Scientist: The target is an ArsR family DNA-binding transcriptional regulator: MTDQLTKVFAALADPTRRDMVARLSVADATVNELAAPYEVSVQAVSKHLKVLEDSGLVTRTREAQRRPVHLEDNVFDLMTKWIERYRQQAEERYQRLDAVLDTMDTDSSAAPATDSPENSRTGA

The starting design is an 89-residue minibinder: SSEIDFEEAFAYLARAEEEFEEAESEEEYEALLIKVASRFLSLIREYRRRRESSGGSSSELKELAKRILELFSKFFQFEKVVERMESSQ

Predicted complex (target, then binder):
């Protein structure tokens, strides 16, 4: 789990691979179809696909001669798990700091129990 | 609400960038990341909802997925997330 998550996020550190994931998120595509909008060789796209495949983000389907690349459904699931854990840990740290600051000065509060403050530049 | 407005989430993330420039402490920065993280969860939920309902065209879903990934890279930086995970192992 953690090893897969690390590989997935390392694969997404490259902007070309992020764009490829976005394209694959709506439809399978062959290597040639993925390479067409870039000014890089099919070989360069194939290297990116190898990294995505090694991370488990994509698979190559066995359909006929086209051999389309398929994005596995887990990319946003993995991001969601990381984001939820990160948010929870950060929220706990922030709440501890608020409690300390409140005991030092009862007027400084930012007790963000429930809300997202709509700030100065808000706009809708 | 489960219907947090897709446009509201993006508008918030645009403002959050300006707030990061004004943050003066690690605690202020962390609080902003909490707010940003909550909005990312809303964006991903909306992406899934649109994909399941067959709403939106393929180009709209592609653009939404791309914007989610680029915003994540901007606020959390995939490389730094990897570094944190590797150092805790």

Where do they meet?

Colleague: Binder helices 2 and 3 cover a helical target surface, with hydrophobic F9, F76, M79, W82 and I83 bordered by charged R18, D19, D77 and R93. All structures and outcomes here come from prediction, with no binding measured. Each mutant is compared with the template, the best design so far.

Scientist: What does E30D do?

Colleague: It is computed to be unfavorable. The shorter acid on helix 2 keeps the salt bridge to target R93 and adds contact with A90, but binder A65 and I68 lose target F76, which may matter more.

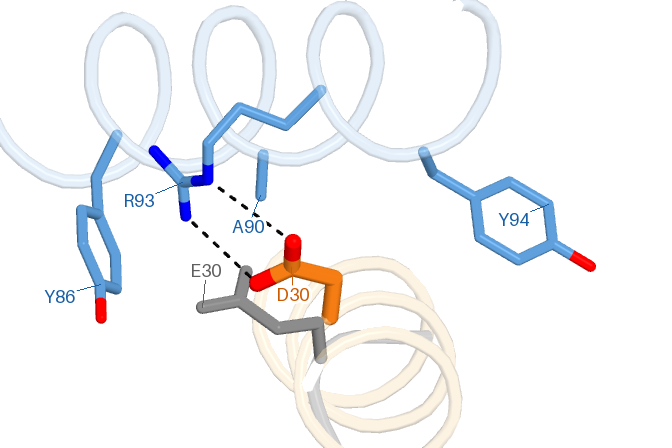
E30D near target A90 and R93, with the old side chain gray, the new one orange and target residues blue. In every panel, a dashed line is a polar contact in that particular model; the text counts only contacts that most of the models share.

Scientist: And Y47W?

Colleague: That mutant is inferior by the score. Tryptophan on helix 2 still lies against target F76, but lacks the hydroxyl that probably gives tyrosine its hydrogen bond to the backbone of target S25.

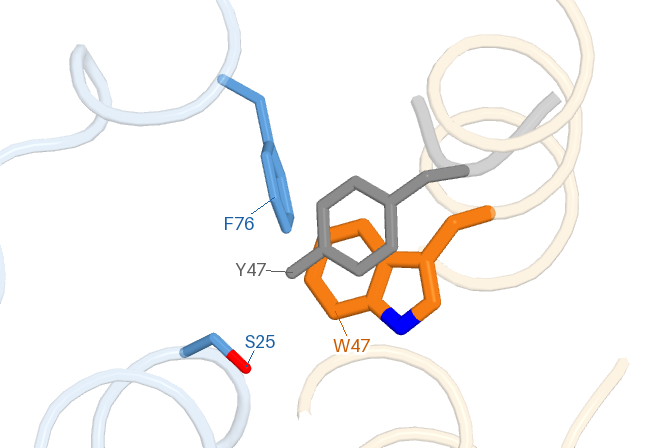
Y47W with target S25 and F76.

Scientist: How does K66L fare?

Colleague: It is computed to be unfavorable. Leucine on helix 3 touches target R18 and A22 but cannot replace lysine's salt bridge to D19. The pose also shifts, so charge may not be the whole cause.

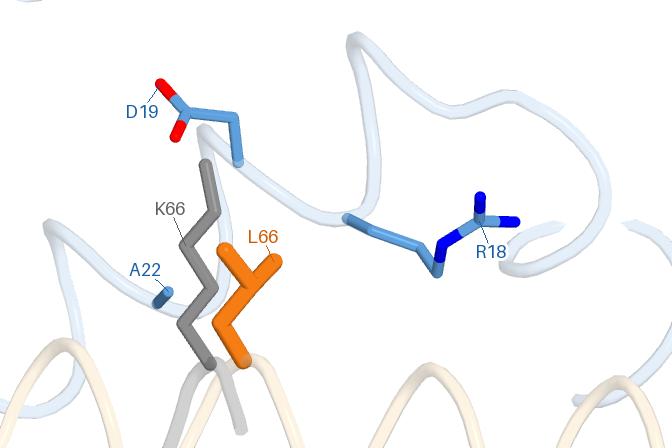
K66L with target R18, D19 and A22.

Scientist: What about E70G?

Colleague: By the score, it is inferior. Glutamate rests against target R18 and pairs with its charge, whereas glycine makes no lasting contact. Glycine also tends to destabilize helices.

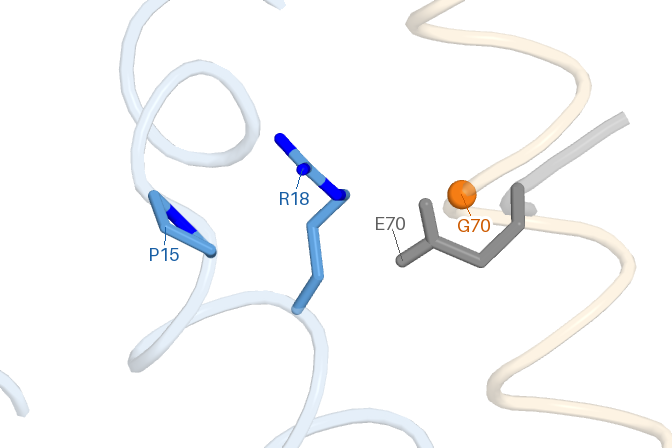
E70G with target P15 and R18.

Scientist: And F40L?

Colleague: This substitution is computed to be favorable, and it enters the template. Both side chains meet target I83 from helix 2, while binder E30 gains target A90 and binder K66 loses A22. The smaller leucine may fit more easily, though the contacts hardly settle why.

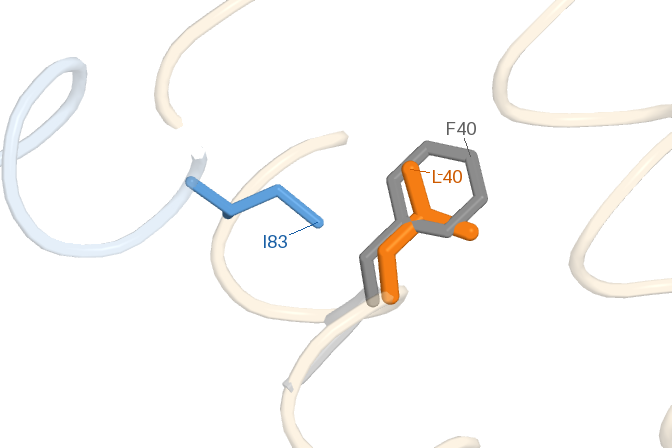
F40L with target I83.

Scientist: What happens with L41I?

Colleague: It is inferior by the score. Isoleucine keeps target T80, I83 and E84, but binder A65, I68 and L69 all lose target F76. Branching near the backbone may disturb the packing in this pose.

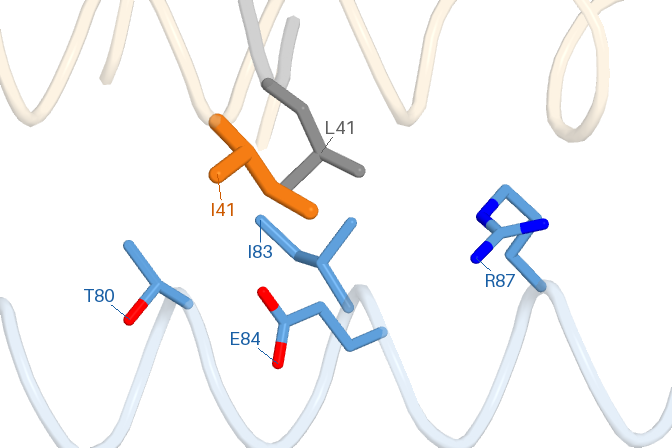
L41I with target T80, I83, E84 and R87.

Scientist: And F75Y, on helix 3?

Colleague: It is computed to be strongly unfavorable. Neither ring has a steady hold on the target, so direct contacts offer no explanation. Elsewhere, binder I68 and L69 lose target F76.

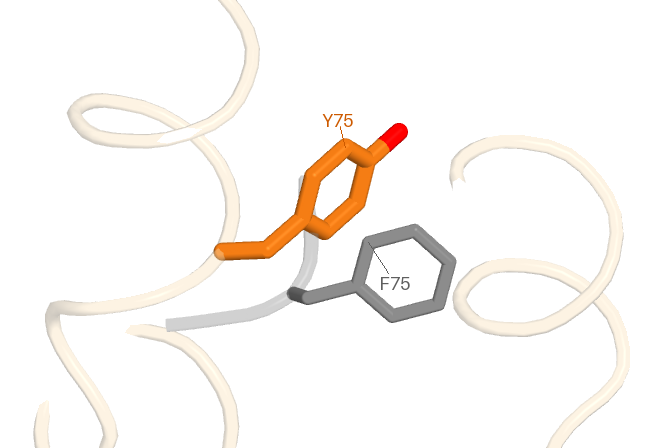
F75Y, with no target residue near enough to draw.

Scientist: How about L69W?

Colleague: The score rates it inferior. Leucine sits among target R18, V21, F76 and M79. Tryptophan gives up F76, adds L12, A22 and V75, and hydrogen-bonds to the R18 backbone. Its bulk may displace neighbors, since binder A65 loses target A22 and binder F72 loses F9.

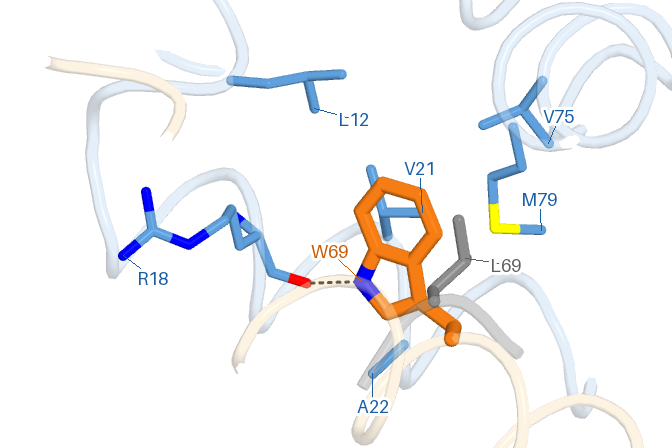
L69W with target L12, R18, V21, A22, V75 and M79, the old binder overlaid on the new pose.

Scientist: What does E79V do?

Colleague: It is superior by the score and joins F40L in the template. Glutamate only grazes target A13, while valine settles against Y86 as the pose shifts. A nonpolar side chain plausibly suits that aromatic ring, though the wider rearrangement may contribute.

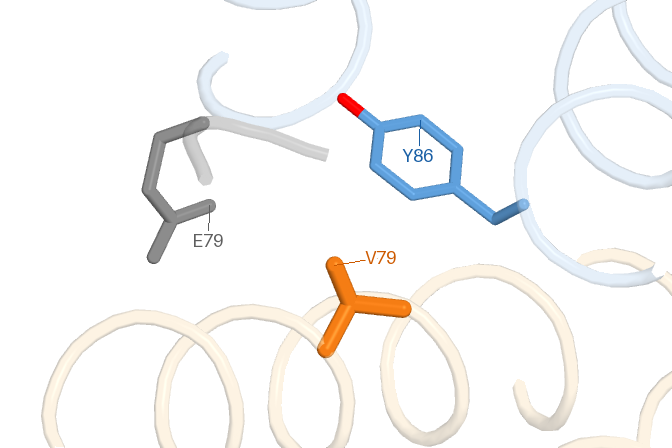
E79V with target Y86, the old binder overlaid on the new pose.

Scientist: And Y47W on this template?

Colleague: It is computed to be highly unfavorable. Tyrosine now hydrogen-bonds to both the backbone and side chain of target S25. Tryptophan keeps only packing against S25 and F76, again suggesting that the hydroxyl matters.

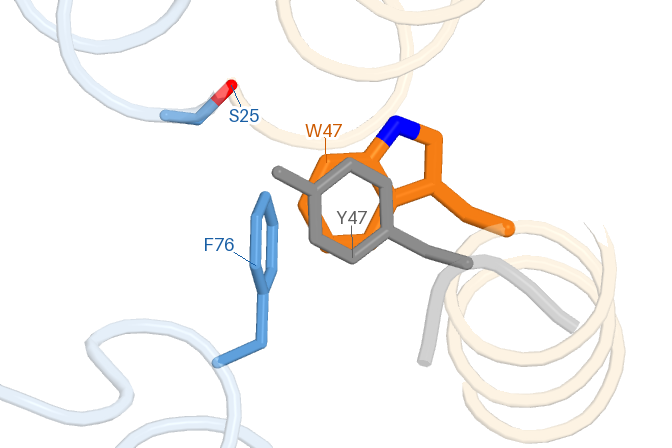
Y47W with target S25 and F76.

Scientist: What about F75Y here?

Colleague: It is about level by the score, so the template stays. Binder F75 now lies against target I83 and Y86. Tyrosine keeps both and adds hydrogen bonds to the backbone of I83 and R87, without evident benefit.

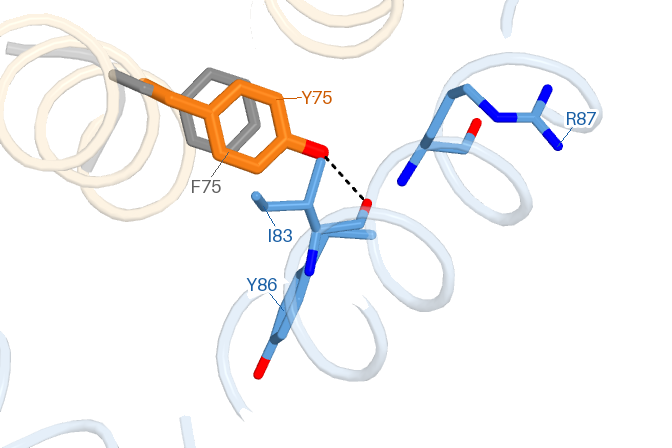
F75Y with target I83, Y86 and R87.

Scientist: And L41I in this setting?

Colleague: It is computed to be roughly neutral and is not kept. Isoleucine holds target I83 and E84 but loses T80. Its earlier penalty apparently depends on the surrounding pose.

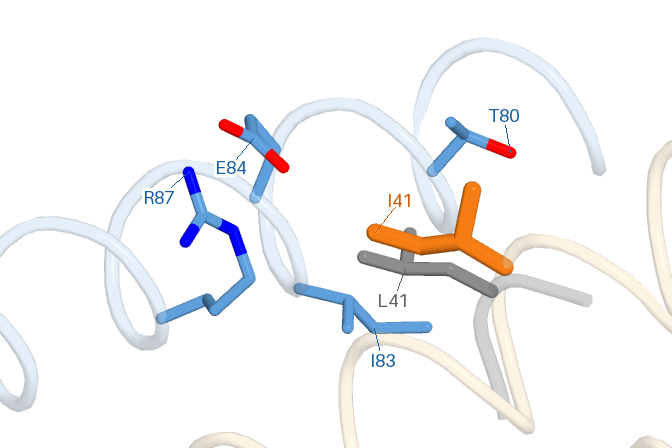
L41I with target T80, I83, E84 and R87.

Scientist: How does the binder's F76V fare?

Colleague: It is far inferior by the score. Phenylalanine on helix 3 spans target L5, F9, W82 and Y86, while valine reaches only F9 and W82. This broad hydrophobic patch seems to need a large side chain.

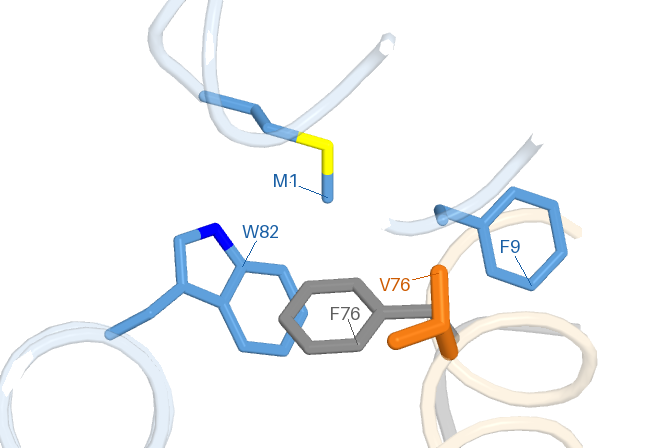
F76V with target M1, F9 and W82, the old binder overlaid on the new pose.

Scientist: And K62D?

Colleague: That substitution is computed to be very unfavorable. Lysine on helix 3 packs against target A22 and R23, despite sharing R23's charge. Aspartate removes the repulsion but loses A22 and forms no salt bridge, so lysine's long aliphatic stem may count for more than charge.

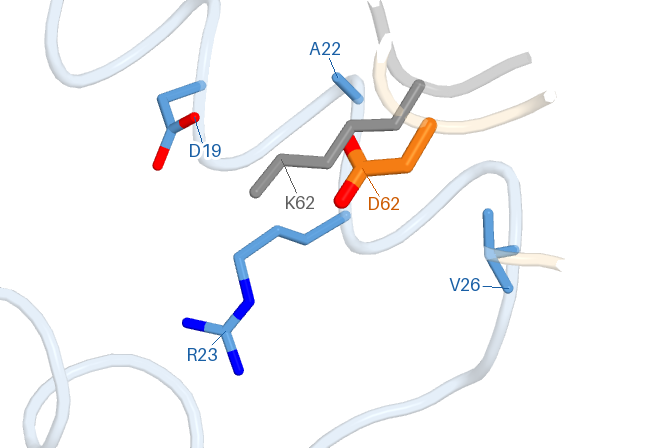
K62D with target D19, A22, R23 and V26.

Scientist: What does E30D do now?

Colleague: The score is essentially unchanged, and glutamate stays. Both acids pair with target R93, and aspartate also touches A90. Either length seems to serve in this pose.

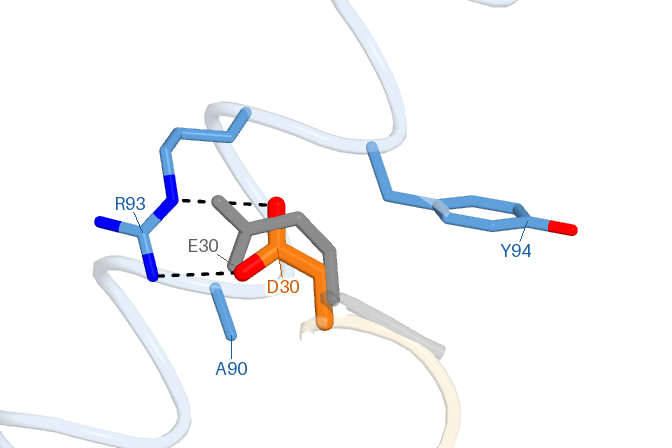
E30D with target A90, R93 and Y94.

Scientist: What about R48L?

Colleague: It is computed to be about neutral, leaving the template as it is. Leucine on helix 2 still touches target F76, but loses arginine's hydrogen bond to that backbone and its salt bridge to D77. Binder Y47 and R51 also lose their bonds to target S25. New packing of binder I44 on target T80 may compensate.

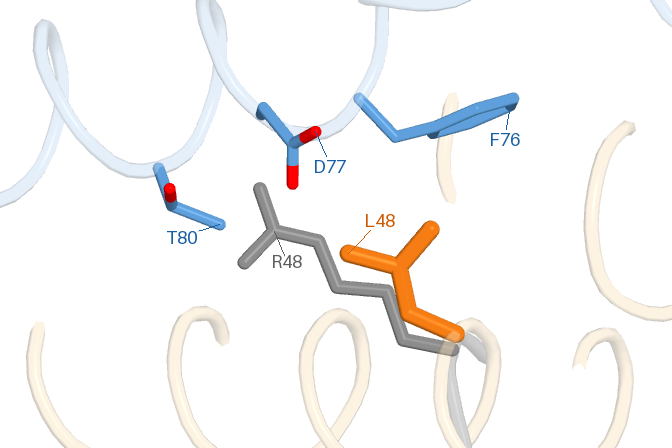
R48L with target F76, D77 and T80.

Scientist: And A37Y?

Colleague: By the score, it is much inferior. Alanine on helix 2 sits against target R87. Tyrosine adds I83, but binder E27 loses target Y94 and binder I34 loses E91, as though the ring props the helices apart.

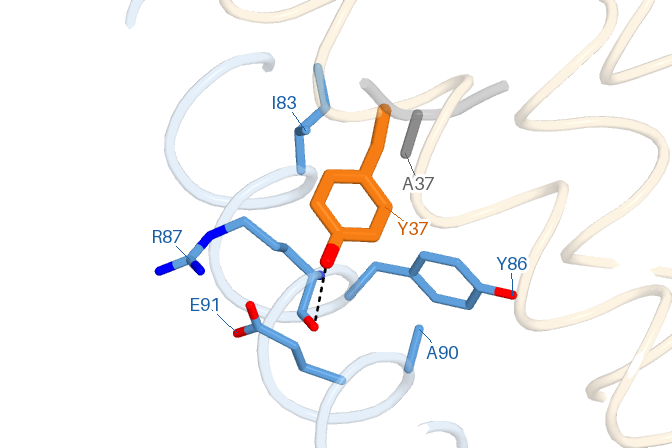
A37Y with target I83, Y86, R87, A90 and E91.

Scientist: How about L61S?

Colleague: It is computed to be sharply unfavorable. Leucine on helix 3 covers target V26, whereas small, polar serine merely brushes S25. Binder Y47 also loses its bonds to S25, so leucine may steady this edge.

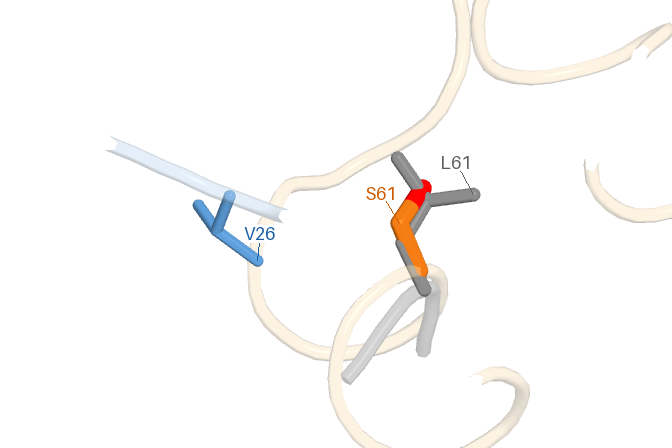
L61S with target V26.

Scientist: And E83Q?

Colleague: The mutant is far inferior by the score. Glutamate on helix 3 scarcely reaches target Y86, and glutamine scarcely reaches M1. Binder E27, E30 and R48 lose some packing, but the local contacts don't explain so large an effect.

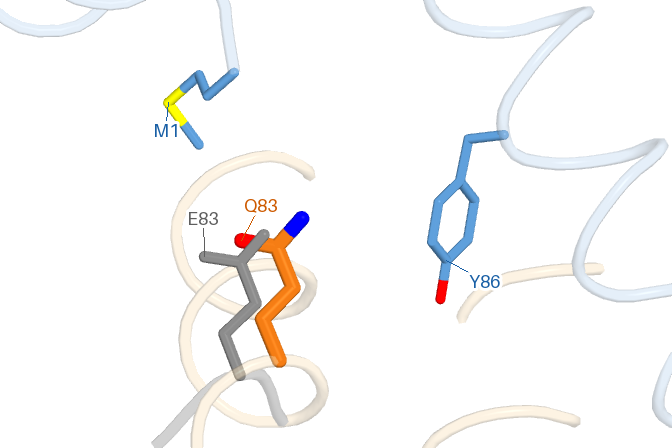
E83Q with target M1 and Y86.

Scientist: Which design is best overall?

Colleague: F40L+E79V, which is far superior to the start by the score and has a confidently predicted interface: SSEIDFEEAFAYLARAEEEFEEAESEEEYEALLIKVASRLLSLIREYRRRRESSGGSSSELKELAKRILELFSKFFQFVKVVERMESSQ

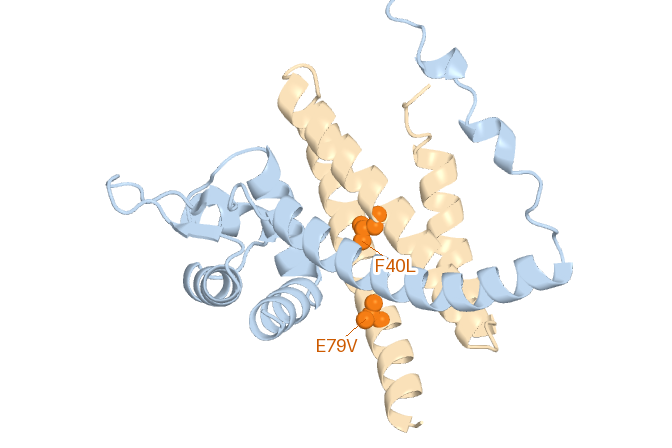
The final complex, with the target pale blue, the binder pale orange and the substituted side chains as orange spheres.

Scientist: So what does this target want from a binder?

Colleague: The predictions favor a fitted hydrophobic core. On the binder, that means leucine at 40 against target I83, leucine at 61 over V26, leucine at 69 beside V21 and M79, a large ring at 76 across F9 and W82, and valine at 79 against Y86. Binder F72 also packs centrally, though no mutant tests it.

Around that core, they favor binder Y47 bonding to target S25, K66 pairing with D19, a long lysine at 62, and glutamates at 70 and 83. In the final pose, binder positions 30, 41, 48 and 75 tolerate the alternatives tried.

They disfavor bulky rings at binder 37 and 69, tryptophan at 47, and smaller side chains at 61, 62 and 76. Extra hydrogen bonds or better-matched charges do not guarantee a gain, and a substitution's computed effect can change when the pose does.